Mutating a minibinder against a bacterial DUF559 domain-containing protein

The starting design was a 70-residue minibinder that sat with its first and third helices against a bacterial DUF559 domain-containing protein. Every structure and binding effect described here was predicted by computation, and none was measured.

Target sequence: MLAALTSMPKDENYIIDLCDSTLELRAKRQHRFDFLRGDTGSKLPVDAYYPEINLVIEYHERQHTEPVAFWDNKQTASGIPRGVQRELYDQRRIEVLPENGIDIIVLKHTDFEHRSNRRLVRTKSDVAVIKSKLGKWLKS

Starting binder: PSAFERMRRALIAIYKRLMRLFRRGITEEERRELLELGLRAGMTEEHFEALYGFTRRSFEARERLRRAAQ

Co-folded model of the target and the binder:
């Protein structure tokens, strides 16, 4: 009954909640490092940061499978399409975080059981996927 | 791989290469070669110019941070 009165968490938060439980830590969500910036100089957030183990976890979803999705007509402050900016900022996180001594793991919706609209099914196997991805950061 | 994934890979490859080349100064031939790579992946010239500009600004922002840390 209570579930009917509350919203289910978004997939990103669901995955990070599982990561928190599996790691027995609490992520700093939407964390911003001074050294991680976009082309405008603004700080880029990361989805989850675990300072105790020096790890960032990113959850990535893809909305489209056609190249036109990168070049949709939505503009950003950078003057490039939002799809292109998103991909390049993801790449910047992957490059810059290790340069600053911070490990990064990228989890994708395709790593998990998901529906055709990319929504996660949310099964017991999700924890096994997370454990597999986080292997060396887990003691057990 | 999908056409989307091929475009994504090209986008990232061009970005990474430009970041390295901007450190020592990019030649016109190198720029032309990257443009051709983008065109083969399905970019237009306008798409490449946007990517080039974004990457140049990204490089300059990184250099400003490096300089400030010295």

On binder helix 1, F4 lay against the target's T65, E66 and F70, while M7, L11 and Y15 covered a largely hydrophobic surface formed by target P67, F70, W71, V84 and L88. Binder M43, in a loop, and H47, on helix 3, both touched target W71. Farther along helix 3, F54 rested against target I80, L88 and Y89, R57 paired with target D39, and L65 reached target F35 and R37. Each binder mutant was compared with its parent, meaning the best design at that point.

The first mutant combined A to V at position 3, F to Q at position 4, R to Y at position 8 and F to L at position 54. It ranked far worse and was dropped. It could not be placed reliably on the target, so there were no new contacts to inspect. Removing the interface rings of F4 and F54, or the charge that paired R8 with target E87, could have hurt, but their effects could not be separated.

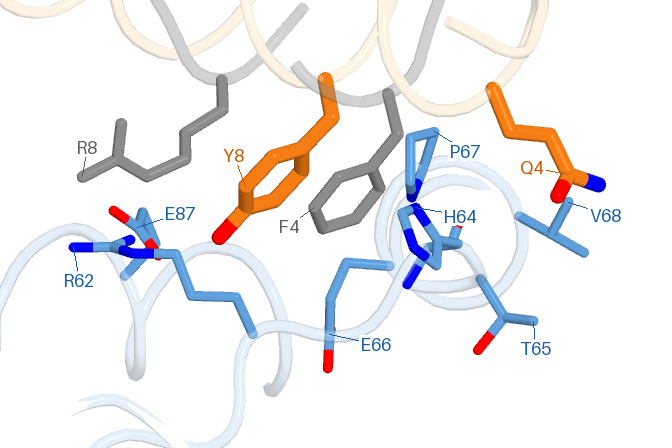
F to Q at position 4 and R to Y at position 8 near target R62, T65 and E87, with old side chains gray, new ones orange and target residues blue. Dashes in these pictures mark polar contacts in a single prediction; the text follows the consensus of the predictions, so the two can differ.

M to F at position 43 left the ranking about the same, so the parent stayed. This loop residue leaned on target W71 with either side chain, while binder A3 lost touch with target P67. An aromatic ring apparently offered little beyond what methionine supplied.

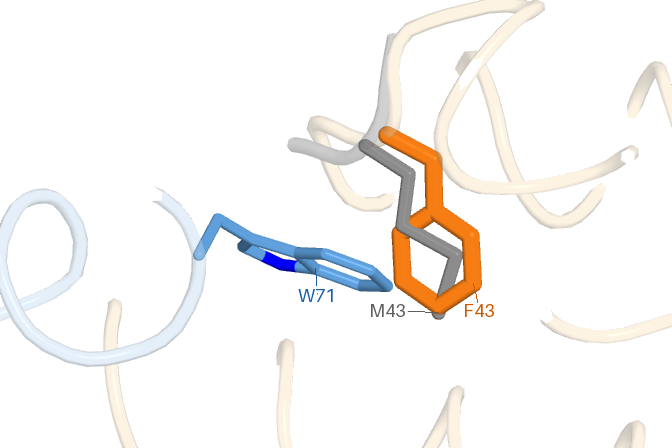
M to F at position 43, beside target W71.

With K to E at position 16, predicted binding was weaker, and lysine was retained. On helix 1 it had rested against target Q91, whereas glutamate sat close to target E95. Repulsion between the carboxylates was a likely cause.

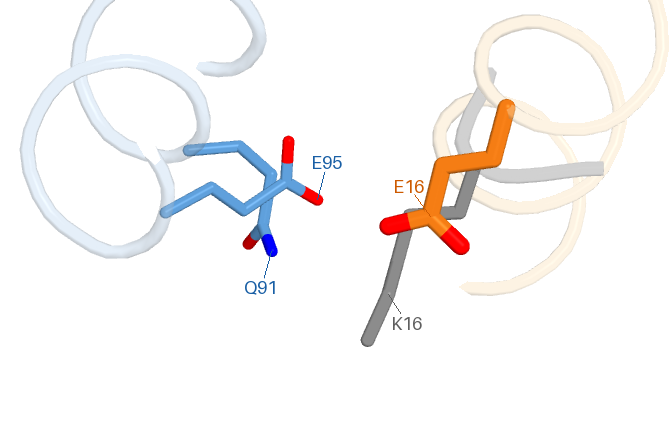
K to E at position 16, with target Q91 and E95.

F to G at position 4 ranked better and became the parent. The ring's contacts with target R62, T65, E66 and F70 gave way to a hydrogen bond between the backbones of G4 and target T65. Binder S2 also reached T65, although R8 lost its salt bridge to target E87. Removing the bulk probably let the start of helix 1 approach the target loop.

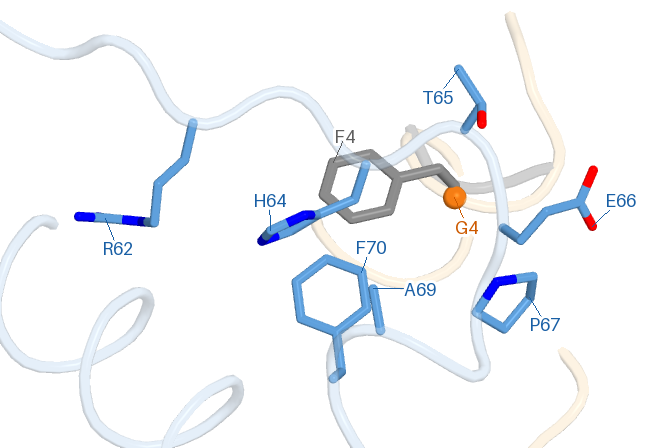
F to G at position 4, with target R62, T65, E66 and F70.

H to Q at position 47 made predicted binding far weaker, and the mutant was set aside. Glutamine touched target W71 as histidine had, but binder M7 and M43 both came away from that ring. The packing around W71 may have loosened in this particular background.

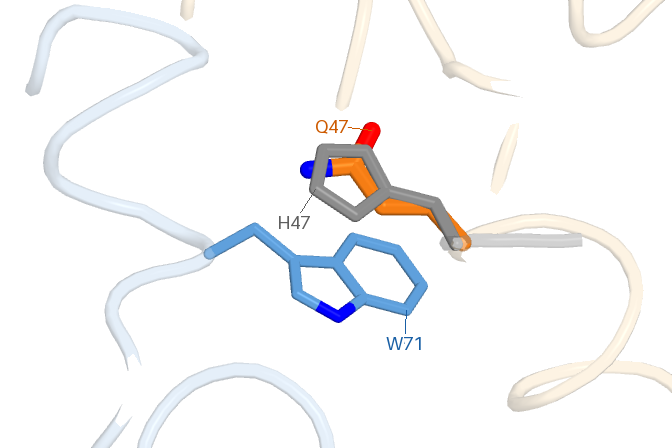
H to Q at position 47, next to target W71.

The mutant with R to W at position 8 ranked worse and was not kept. Arginine had lain along target F70 and E87, while tryptophan met H64, G83, V84 and E87. Meanwhile binder S2 and A3 lost their contacts, and G4 lost its backbone hydrogen bond. Accommodating the rigid indole seemed to displace the start of the helix.

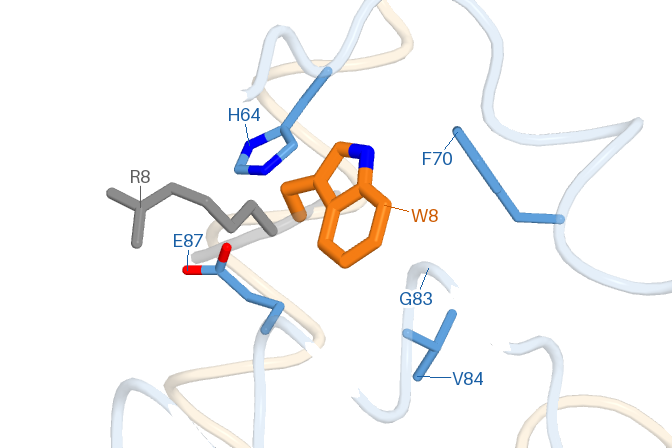
R to W at position 8, among target H64, F70, V84 and E87.

For L to R at position 11, predicted binding was weaker, so leucine stayed. It had nestled against target F70, W71 and V84. Arginine kept V84 and formed a salt bridge to target E87, but gave up the aromatic partners, and the G4 hydrogen bond disappeared. The charge pair probably could not repay those losses.

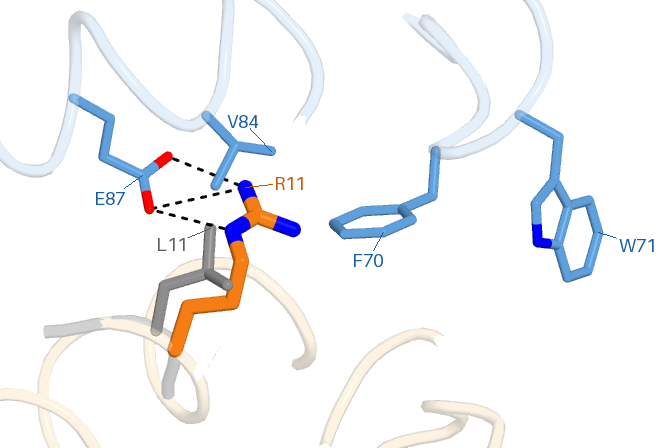
L to R at position 11, with target F70, W71, V84 and E87.

H to M at position 47 ranked worse and was discarded. Methionine still reached target W71, but binder L11 and M43 no longer did, and M7 left target P67. As with glutamine, the cost appeared to fall on other residues sharing this surface.

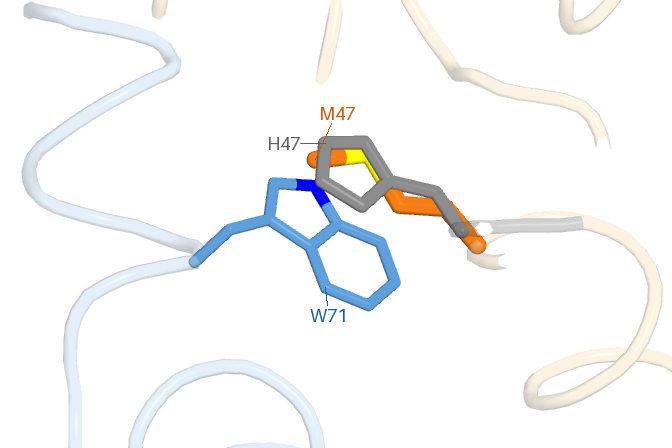
H to M at position 47, beside target W71.

Combining L to F at position 11, L to T at position 51 and L to V at position 65 gave far weaker predicted binding, and the parent stood. L11 had occupied the target's F70, W71 and V84 patch, L51 had grazed target I80 and L88, and L65 had met target R37. No dependable arrangement of the complex emerged, and no single mutation could be blamed.

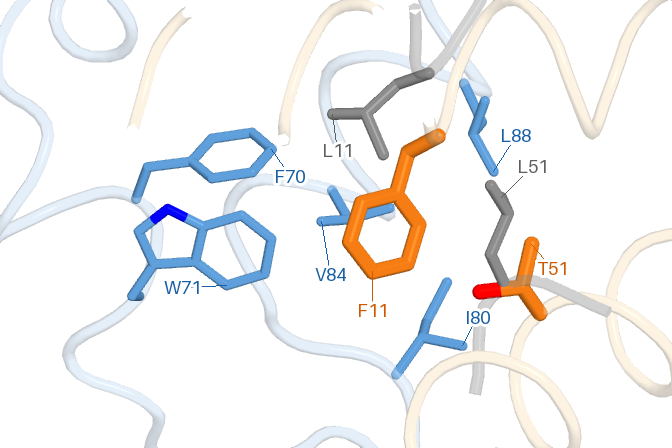
L to F at position 11 and L to T at position 51, with target F70, W71, I80, V84 and L88.

E to W at position 5 ranked far worse and was dropped. The glutamate's backbone had hydrogen-bonded to that of target H64, whereas tryptophan only brushed T65. Binder S2 also left target T65, and R8 left F70. A large ring probably interfered with the close backbone approach at this end of helix 1.

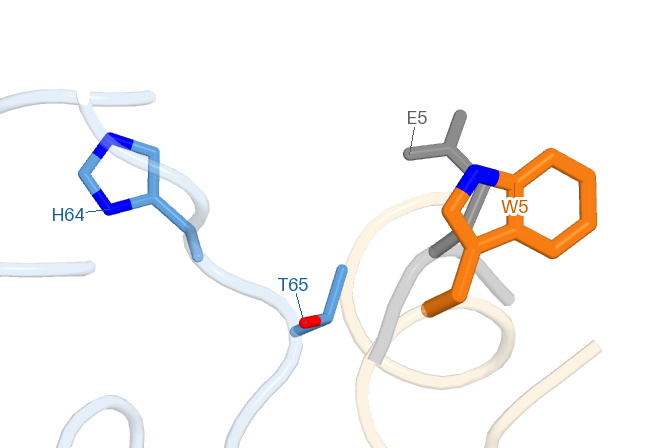
E to W at position 5, near target H64 and T65.

The next mutant carried M to F at position 43, H to Q at position 47, G to N at position 53 and A to V at position 61. Predicted binding was stronger, and all four passed into the new parent. Positions 43 and 47 stayed on target W71, and position 53 had no lasting contact before or after. On helix 3, A61 had only skimmed target D39, but valine settled against D39 and G41. Elsewhere, R8 regained its salt bridge to target E87 and G4 lost its hydrogen bond.

Fuller packing by valine was a plausible contributor, though it was never tested alone. Q47 had ranked far worse by itself, so its effect evidently depended on the accompanying mutations.

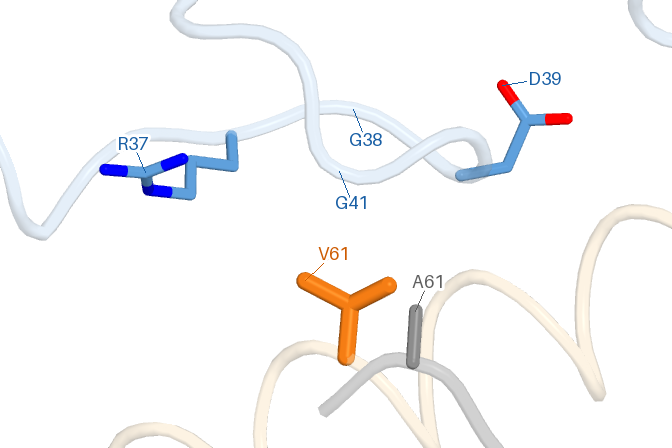
A to V at position 61, with target R37, G38, D39 and G41.

L to V at position 11 made no real difference to the ranking and was not adopted. Leucine had contacted target F70, V84, E87 and L88 in this parent, and valine contacted F70, W71 and L88. The patch seemed to accept either aliphatic side chain.

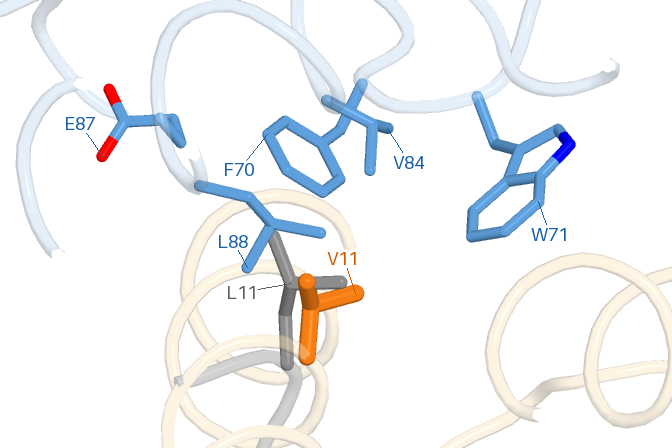
L to V at position 11, among target F70, W71, V84 and L88.

Together, R to K at position 8, Y to E at position 15 and F to W at position 43 ranked worse, leaving the parent in place. Lysine touched target E87 but lacked arginine's salt bridge and its contacts with target R62 and F70. Glutamate kept target L88, lost Q91 and paired with R92, while tryptophan stayed on target W71. Reduced packing along helix 1 may have outweighed the new charge pairing, though the mutations were not separated.

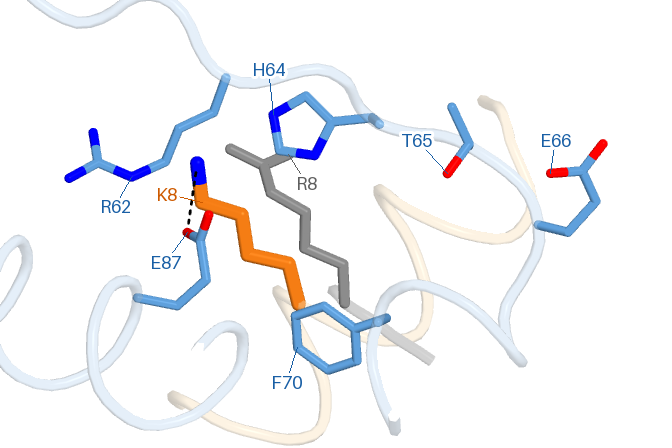
R to K at position 8, with target R62, F70 and E87.

Predicted binding was essentially unchanged by Y to F at position 15, and tyrosine stayed. Phenylalanine preserved the contacts with target L88 and Q91 and also touched R92, suggesting that the hydroxyl was dispensable in this parent.

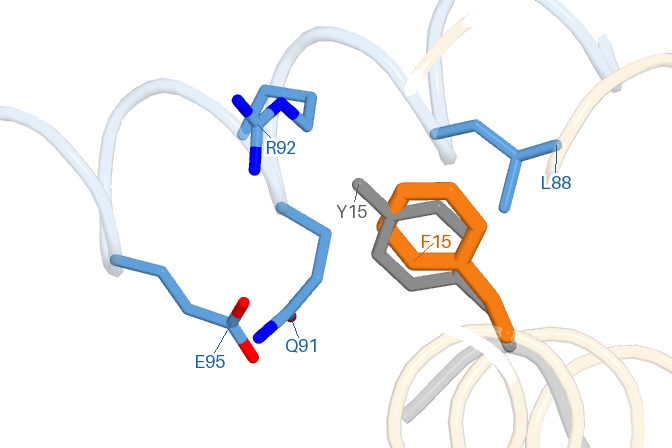
Y to F at position 15, near target L88, Q91 and R92.

S to T at position 58 ranked better and was carried forward. Serine had touched target D39 and made a backbone hydrogen bond to target R92, whereas threonine packed against both. Binder Y15 also gained contact with R92, and L51 with target L88. The extra methyl group probably made helix 3 fit more snugly.

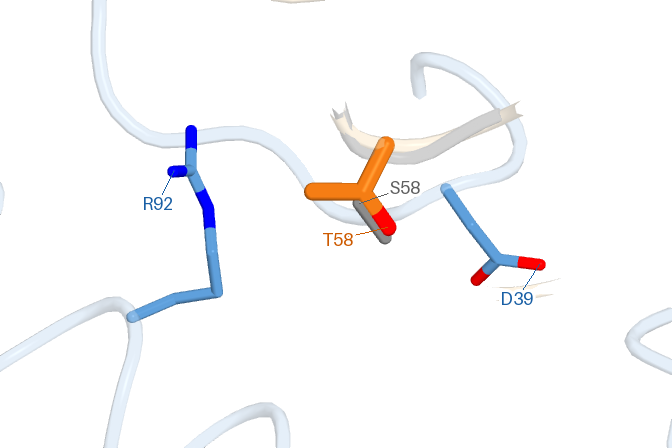
S to T at position 58, with target D39 and R92.

A mutant with Y to E at position 15, R to H at position 57, V to S at position 61 and L to Y at position 65 ranked far worse and was discarded. Histidine hardly reached target D39, losing arginine's salt bridge there and its hydrogen bond to the target's S78 backbone. Glutamate paired with target R92 but sat near the negative E95. Serine exchanged valine's packing for a hydrogen bond to the D39 backbone, and tyrosine added target D34 to the F35 and R37 contacts. Several losses may have accumulated, with none isolated as the cause.

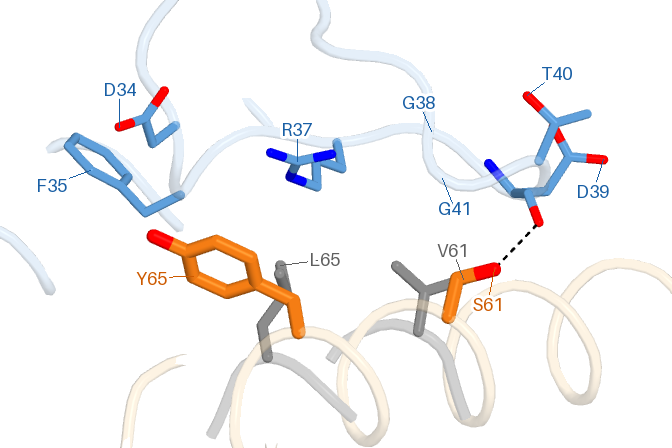
V to S at position 61 and L to Y at position 65, with target D34, F35, R37 and D39.

With F to M at position 43, A to G at position 50 and R to D at position 62, predicted binding was stronger, making this the parent. Binder R62 had just grazed the like-charged target R92, and aspartate formed a salt bridge with it. F43 had by then lost steady contact, while the restored methionine met target W71, as did binder M7 and L11. Alanine at 50 had brushed target W71, G79 and I80, and glycine brushed only I80. The G4 hydrogen bond returned as the R8 salt bridge went. Both the charge reversal and the regrouping around W71 could have helped.

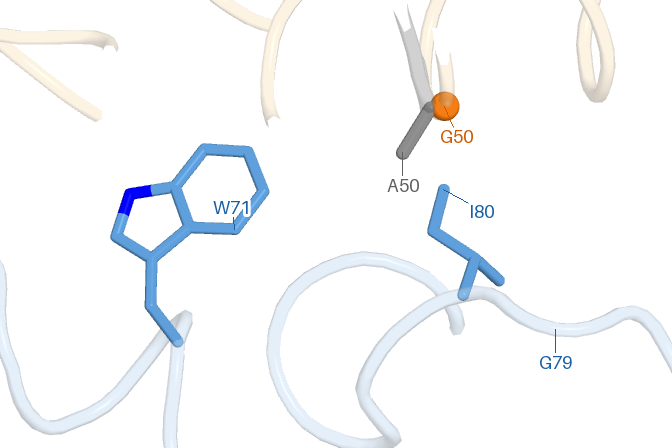
A to G at position 50, near target W71, G79 and I80.

R to M at position 57 ranked about level with the parent and was not adopted. Methionine lay against target D39 and S78 without arginine's salt bridge or hydrogen bond, and binder T58 lost contact with D39. Length and packing seemed to matter more here than charge.

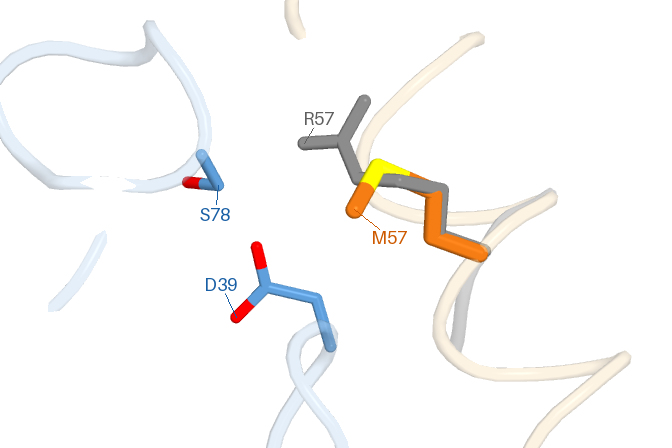
R to M at position 57, with target D39 and S78.

The best design overall was therefore the parent of that last mutant. It differed from the start by G4, Q47, G50, N53, T58, V61 and D62, ranked far better than the start, and had a confidently predicted interface.

Final binder: PSAGERMRRALIAIYKRLMRLFRRGITEEERRELLELGLRAGMTEEQFEGLYNFTRRTFEVDERLRRAAQ

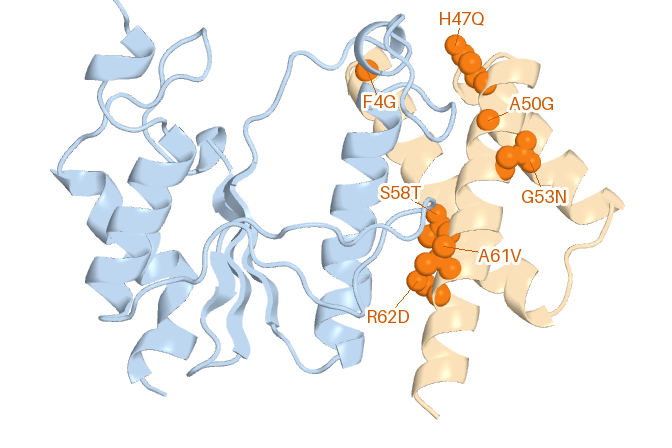
The final complex, with the target pale blue, the binder pale orange and side chains that differ from the start as orange spheres.

On helix 1, the predictions favored glycine at position 4, where the backbone approached target T65, and hydrophobic side chains at 7 and 11 against target F70 and W71. Leucine and valine served about equally at 11. Arginine was the preferred residue tried at 8, beside target F70 and E87, and either tyrosine or phenylalanine suited 15, over target L88 and Q91. Binder M43 and Q47 completed the packing around W71, although glutamine was accepted only alongside other mutations.

On helix 3, the favored design kept F54 against target I80, L88 and Y89, a long side chain at 57 by target D39, and L65 against target F35 and R37. It had compact, branched residues at 58 and 61 and an acid at 62 facing target R92. Of these, only positions 57 and 58 were tested alone.

The predictions disfavored tryptophan at 5 or 8, arginine in the hydrophobic site at 11, an acid at 16 near target E95, and the lone replacements tried for H47. Glutamate at 15 appeared only in combinations that ranked worse. New salt bridges did not reliably strengthen predicted binding, and looked most useful when the surrounding hydrophobic packing was preserved.